A binder for this site on the DinB-like domain-containing protein from Paenibacillus had to satisfy two kinds of chemistry: an acidic loop with exposed backbone groups, and a neighbouring, largely nonpolar patch. All structures here were predictions, and every verdict on binding came from scoring their interfaces rather than from measurement.

Target sequence: MTYDTVSVIWDTIQERFYNMIQELTDDELSYGVGSATIGYMIRHNAEVEFLFADWYFGQELPADVEIRTSRGPSGDPNRYTSILEMLQLIQHSQDHIRQAMCTLPEQAWHVPMKSPMGTITPLQAVGRLLYHTSLHAGQIAFILKHTNPASISAKQQRSAPATLH

The starting 86-residue minibinder: MVEVEDPHGNILELPLELKKGMKPIVITKRAVDKDGRKYSVRFFAFPEPDGYATVHVVVSEVNDKRRLVPGVPAKPQVIRVPLEDN

Folding the sequences together gives this model.
Amino acid sequence: MTYDTVSVIWDTIQERFYNMIQELTDDELSYGVGSATIGYMIRHNAEVEFLFADWYFGQELPADVEIRTSRGPSGDPNRYTSILEMLQLIQHSQDHIRQAMCTLPEQAWHVPMKSPMGTITPLQAVGRLLYHTSLHAGQIAFILKHTNPASISAKQQRSAPATLH
Amino acid sequence: MVEVEDPHGNILELPLELKKGMKPIVITKRAVDKDGRKYSVRFFAFPEPDGYATVHVVVSEVNDKRRLVPGVPAKPQVIRVPLEDN
Repeated sequence: MTYDTVSVIWDTIQERFYNMIQELTDDELSYGVGSATIGYMIRHNAEVEFLFADWYFGQELPADVEIRTSRGPSGDPNRYTSILEMLQLIQHSQDHIRQAMCTLPEQAWHVPMKSPMGTITPLQAVGRLLYHTSLHAGQIAFILKHTNPASISAKQQRSAPATLH
Repeated sequence: MVEVEDPHGNILELPLELKKGMKPIVITKRAVDKDGRKYSVRFFAFPEPDGYATVHVVVSEVNDKRRLVPGVPAKPQVIRVPLEDN
């Protein structure tokens, strides 16, 4: 079955992604370049999984999911800085896309599906999701490795006095 | 017309016409029951050599924004639909 094969590859990549992000702090989620922060990248990754489930697997978005990142990174770089919320969202998006993949009829894996992002098969859509997750994993790892802890601490100190409550 | 079961055990009737020579296709339709519950009905249609299509059907309850209603599991089923002549 196509799902059984895809699931092995999916789990290999997603377990590594999850292990990387579960150790992040709220402060680290604000690391990045302008609005293109680690928190944004994590949120966007989860949102694309919900959208692809709808577009390529026919599984509608859950009622309690809000799509916030479709227009790219913008606004306050501190917008996505709750690691607890990000981990809950990732668990939700992973459960949702896995259910979509698990319930897809075997023959449907090769039927082209139209979306705002173009026409591809569900199998190709999984490839795009895995590429997208891996791209953001690389960006996050790069940002973490090269961010100056002393500079980040100074930035946090300036923000904390302005927002004291 | 085809008849499909919704997650609440009721029967929905929906038009579905499939033609000989068709390629595999995904068709989505909307339905509303007598109580105002809204559904998304997705048909995965696969033509067979015997003049029928095997159609996998997923019926999901949705809200006014076409989002999944929490706590209502989707209802999957399989039906056979005759292919019409062109």

Each mutant was compared with the parent sequence, the best design up to that point, which changed only where stated.

## Mutant 1: strand 4

F44→M + F46→I was predicted to impair binding severely. The binder's F44 had rested against target L104, P105 and A108, and its F46 against P105, Q107 and A108. The mutant could not be placed reliably, perhaps because aliphatic side chains covered this patch less well than rings.

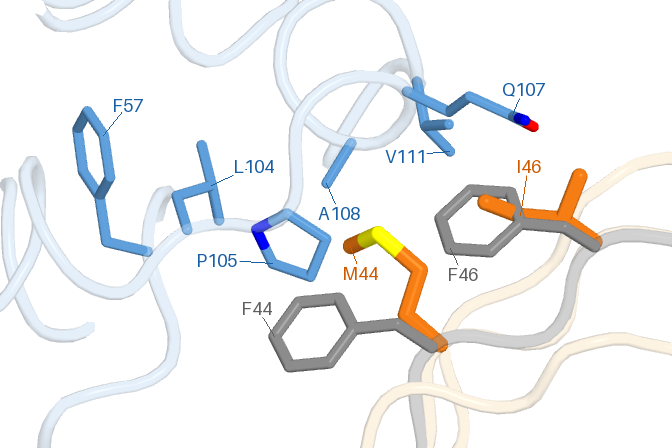
F44→M + F46→I, with old side chains gray, new ones orange and target residues, including L104, P105 and A108, blue. These views use one predicted model apiece and draw its polar contacts as dashes; the discussion ignores those that don't recur across predictions.

## Mutant 2: loops and strand 4

With P24→L + S40→K + R67→Y, predicted binding was weaker. L24 reached target A108 and V111, but K40 lost serine's hydrogen bond to target E60. Y67 traded arginine's bonds to the target's P62 and V65 backbone for one to D64. The binder also shifted, obscuring individual effects.

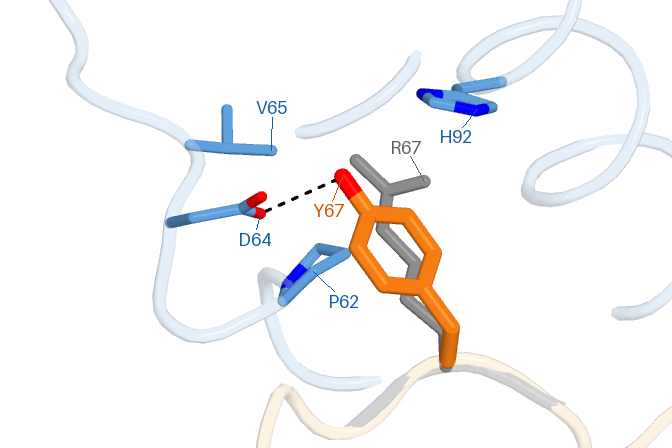
R67→Y near target P62, D64 and H92, with the old binder superimposed on the new pose.

## Mutant 3: strand 5

S60→T was predicted to bind worse. Both side chains only grazed target E60, so the contacts did not explain the cost of the added methyl group.

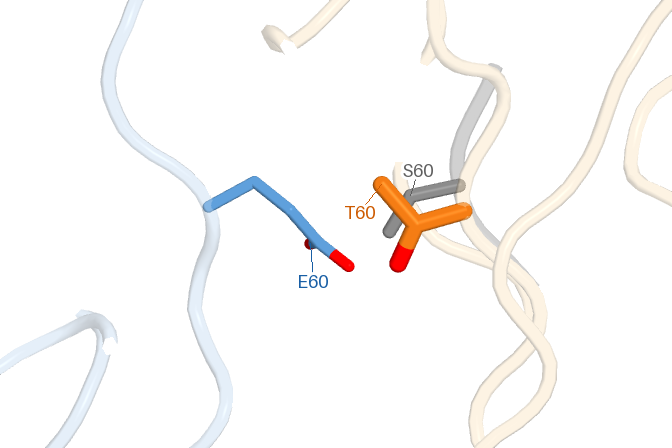
S60→T beside target E60.

## Mutant 4: strand 5

V62→I left predicted binding about the same. Either residue lay against target E60, and the extra carbon apparently added little.

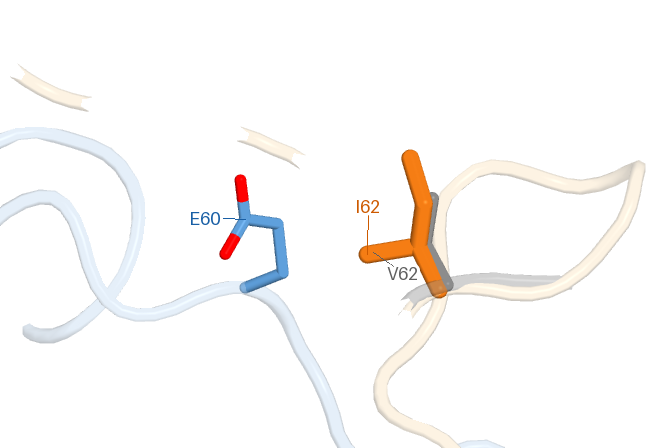
V62→I beside target E60.

## Mutant 5: strand 4

The modelled interaction got weaker with R42→K + F46→Y. Lysine kept arginine's salt bridge to target E60 and its hydrogen bond to the G58 backbone. Y46 bonded to the target's A108 backbone but left P105, possibly a poor exchange of nonpolar packing for a polar contact.

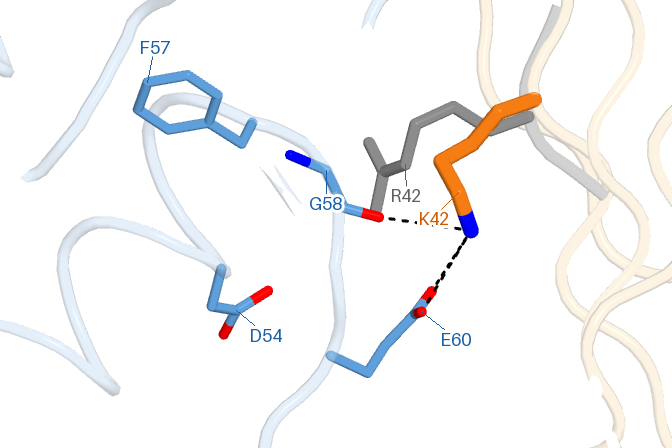
R42→K near target G58 and E60.

## Mutant 6: strand 5

H56→Y + S60→T was far inferior by the score, with no dependable pose. The binder's H56 had touched target P105, where a larger ring may not have fitted, although S60→T had already been unfavourable alone.

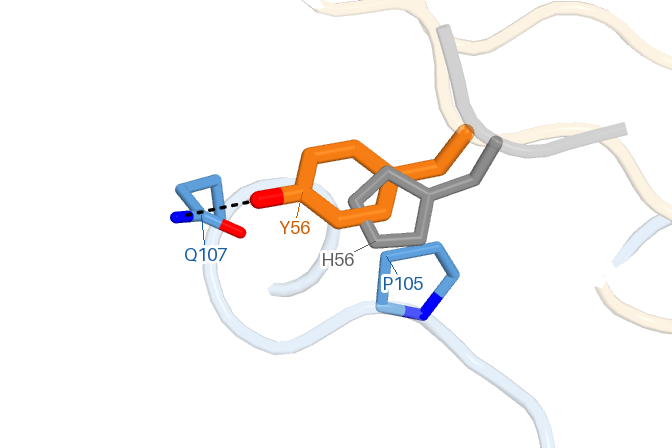
H56→Y near target P105 and Q107.

## Mutant 7: strand 4 and a loop

R42→Q + F44→T + R67→M was predicted to bind much worse. It removed two arginines that had engaged the target's acidic loop and a ring from the nonpolar patch. No trustworthy complex emerged, plausibly because both regions lost support.

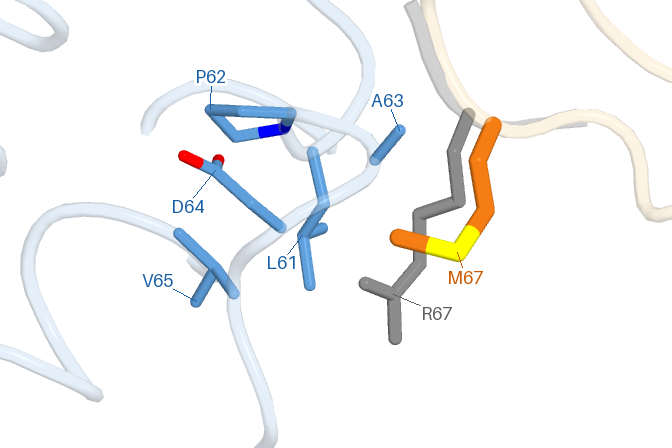
R67→M near target L61 through V65, with the mutant overlaid on the earlier pose.

## Mutant 8: strand 4

F46→Y alone made predicted binding much weaker. Phenylalanine's packing against target P105, Q107 and A108 gave way to an uncertain placement. A hydroxyl may have been awkward to bury there, though why mutant 5 suffered less from it remained unexplained.

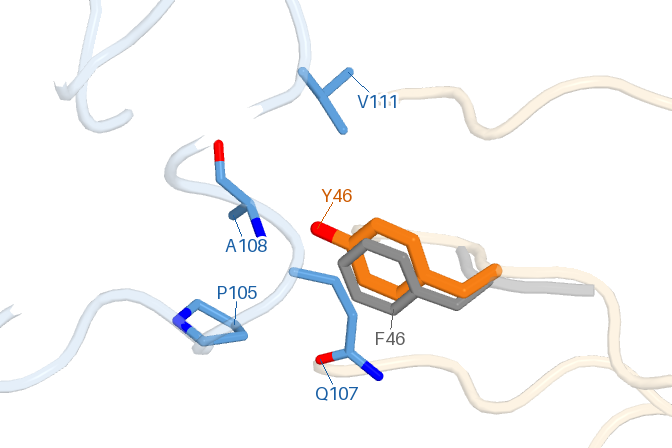
F46→Y near target P105, Q107 and A108.

## Mutant 9: strand 4

S40→K was predicted to impair binding. Lysine lay against target E60 without forming a salt bridge, and serine's hydrogen bond disappeared. The binder shifted, gaining a salt bridge from R30 to target E60 but losing the bond from R42 to target G58. The longer side chain probably did not fit the original arrangement, despite its complementary charge.

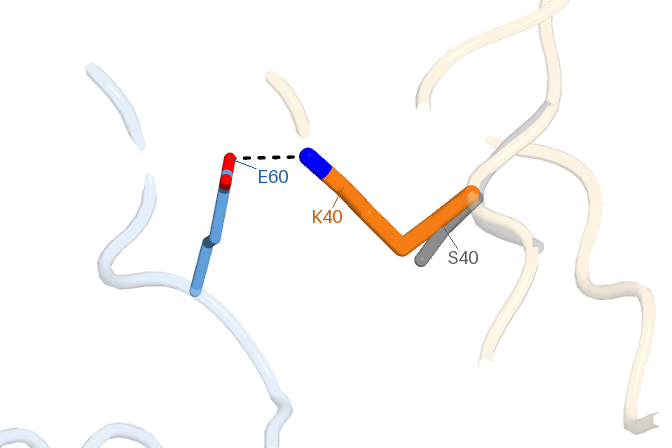
S40→K beside target E60, with the old binder superimposed on the new pose.

## Mutant 10: a loop and strand 5

P24→Y + V62→I was inferior by the score. Y24 settled against target V111, which proline had only brushed, while I62 stayed on target E60. Since V62→I alone had been neutral, tyrosine was the likelier cause, despite its added contact.

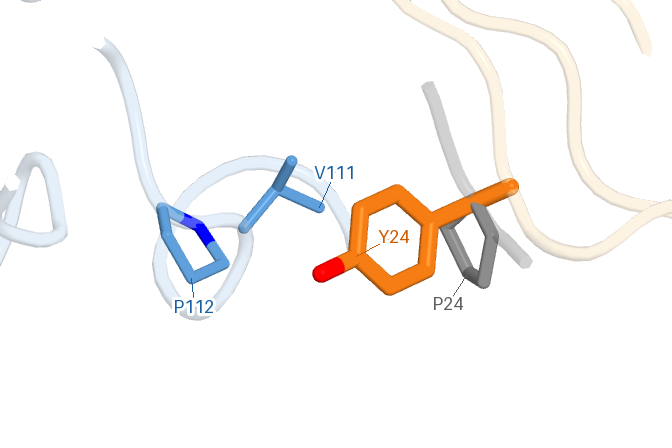
P24→Y near target V111 and P112.

## Mutant 11: strand 4

After R42→Y, the modelled interaction got far weaker. Tyrosine hydrogen-bonded to target E60, but the salt bridge and the bond to the target's G58 backbone were gone. Lysine had preserved both in mutant 5, with a smaller penalty, suggesting that positive charge mattered here.

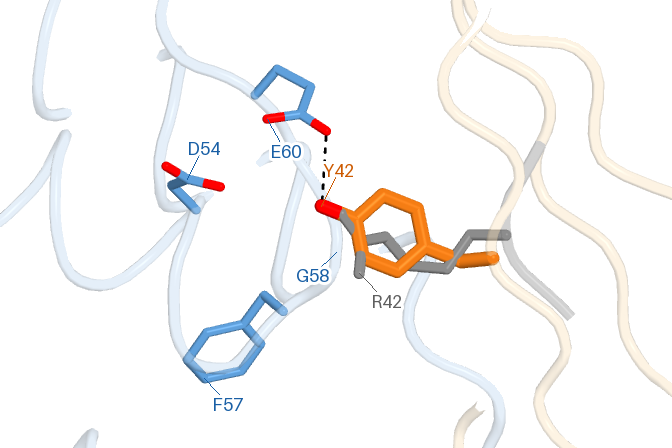
R42→Y near target G58 and E60.

## Mutant 12: strand 4 and a loop

F44→Y + L68→N was predicted to bind far worse, and its position on the target was unresolved. The binder's L68 had bonded to target L61 and A63 through backbone atoms, which asparagine retained. A hydroxyl facing the target's nonpolar patch was therefore a plausible culprit, though it was not tested alone.

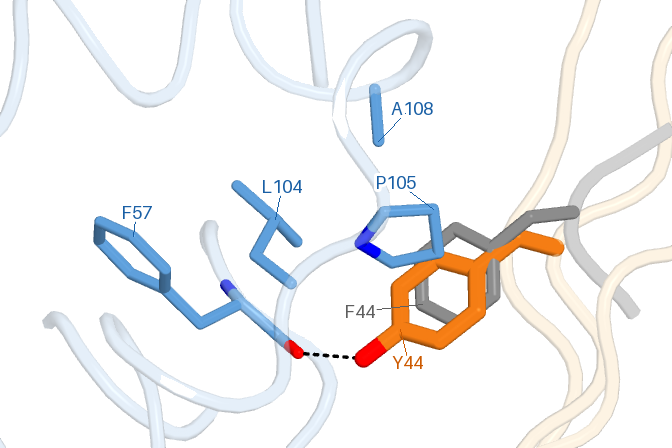
F44→Y near target L104, P105 and A108.

## Mutant 13: strands 3 and 6

V26→M + P76→Q was predicted to improve binding, and the mutant became the parent sequence. M26 kept valine's contact with target M113 and also reached G58. Q76 met target T103, whereas proline had lacked a steady partner. Either longer side chain could have helped by widening the interface.

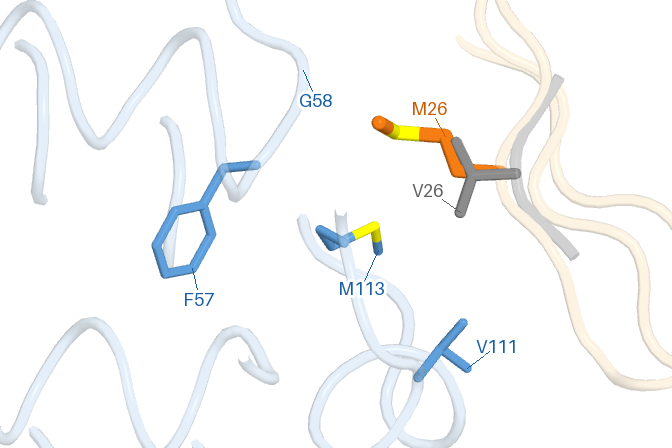
V26→M near target G58 and M113.

## Mutant 14: a loop and strands 3 and 5

Predicted binding was stronger with K19→L + I25→G + S60→T, and all three were carried forward. None of these positions made close target contact before or after, but the binder moved. Its M26 reached target F57, and its T28 bonded to the target's G58 backbone, while its S40 and R42 lost their bonds to target E60 and G58, respectively. The benefit seemed indirect and could not be assigned to one substitution.

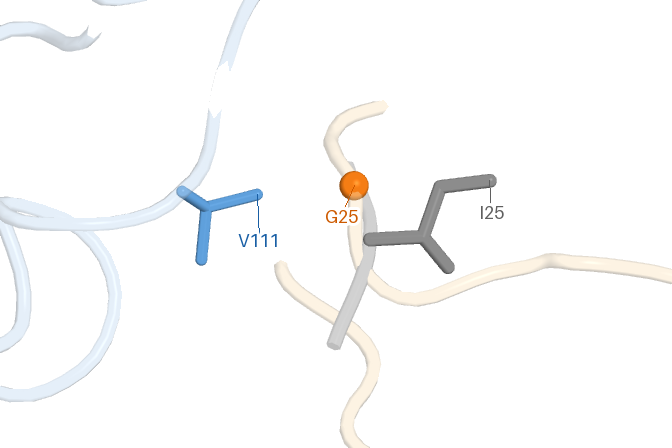
I25→G beside target V111.

## Mutant 15: strands 3 and 6

M26→V + Q76→K was about level with the parent sequence by the score. Valine gave up target F57, while K76 pressed against target T103 and bonded to the C102 backbone, both of which glutamine had by then only skimmed. Loss and gain may have cancelled.

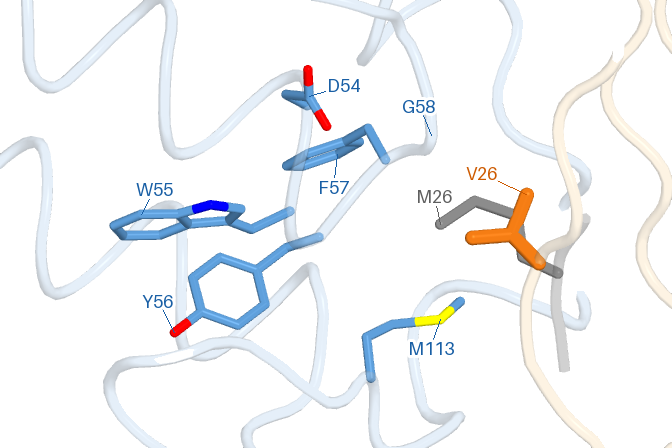
M26→V near target F57, G58 and M113.

## Mutant 16: a loop

K23→E was predicted to bind better and entered the parent sequence. Neither residue held a steady target contact, although the binder's neighbouring P24 now met target V111. The charge reversal may have adjusted the loop or the longer-range electrostatics.

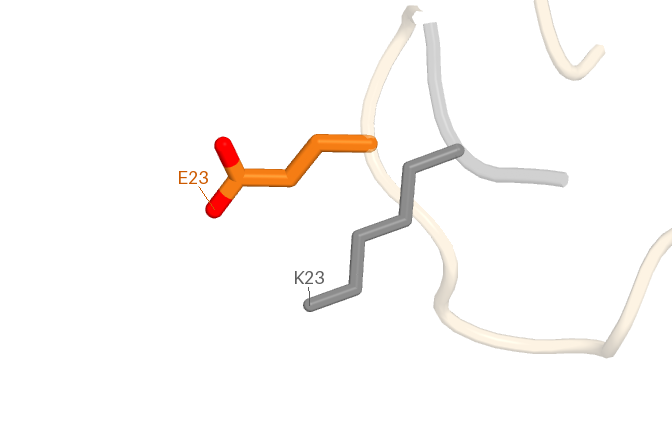
K23→E, with no target residue near enough to draw.

## Mutant 17: a loop and strands 3 and 6

E23→K + M26→V + Q76→A weakened the modelled interaction. V26 lost target F57, A76 lost glutamine's light touch on target T103, and the binder's P24 left target V111. Undoing the preceding charge reversal probably contributed, and alanine could not supply the hydrogen bond that lysine had made in mutant 15.

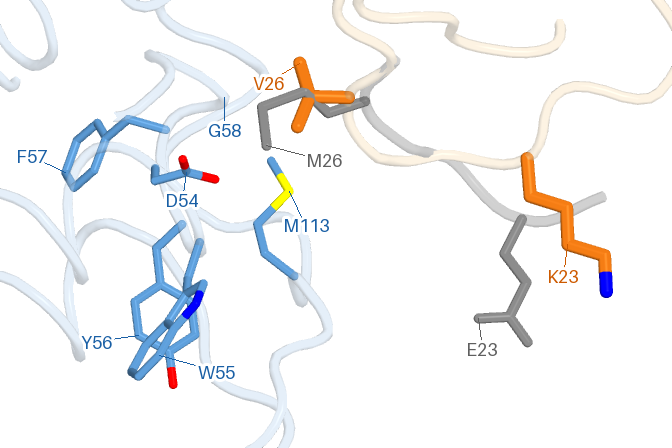
E23→K + M26→V, with target F57, G58 and M113.

## Mutant 18: a loop and strand 6

K65→T + L68→F + Q76→F was predicted to impair binding. T65 preserved the backbone bond to target A63, F68 added target D95 to leucine's contact with Q99, and F76 leaned on target T103. However, the binder's R42 lost its bond to the target's A100 backbone. The rings may have been poor partners for these polar residues.

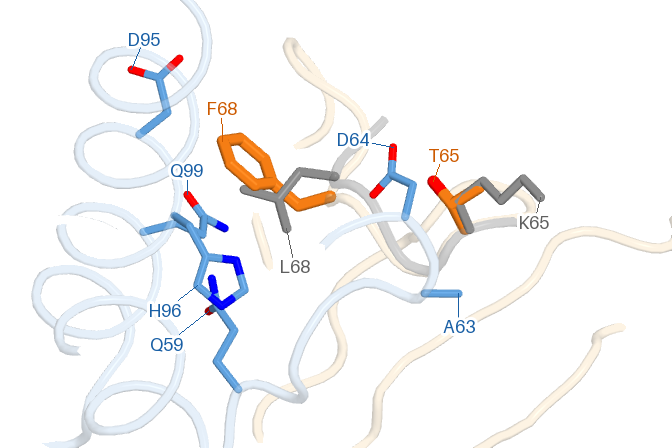
K65→T + L68→F near target A63, D64, D95 and Q99.

## What the predictions favored

Mutant 16 was the best design overall, carrying K19→L + K23→E + I25→G + V26→M + S60→T + P76→Q. Its interface was modelled with confidence, and it was predicted to bind far better than the starting design.

Its sequence: MVEVEDPHGNILELPLELLKGMEPGMITKRAVDKDGRKYSVRFFAFPEPDGYATVHVVVTEVNDKRRLVPGVPAKQQVIRVPLEDN

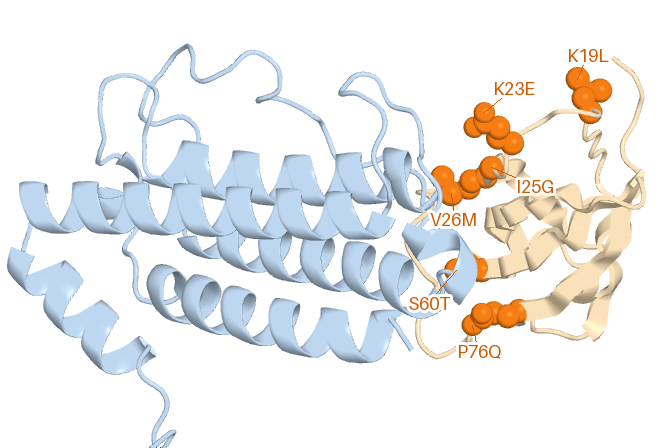
The final complex, with the target pale blue, the binder pale orange and side chains that differ from the start as orange spheres.

Over the target's nonpolar patch, which included L104, P105, A108 and V111, the predictions favored phenylalanines at binder positions 44 and 46. Alongside them, H56 sat on target P105 and the flexible M26 spanned target F57, G58 and M113, though neither position was varied alone.

At the acidic loop, they favored well-placed positive charge and hydrogen bonds to backbone. In the best design, the binder's R30 and R67 formed salt bridges with target E60 and D64, while its T28, K65 and R66 bonded to the loop's backbone. Its R42 linked both regions through target F57, A100 and T103.

The predictions argued against tyrosine at binder positions 42 and 46 and lysine at 40 and, less certainly, against large side chains at 24 or new rings facing polar surface. Extra contact alone did not ensure stronger predicted binding, so they favored keeping the aromatic and arginine core while varying the residues around it.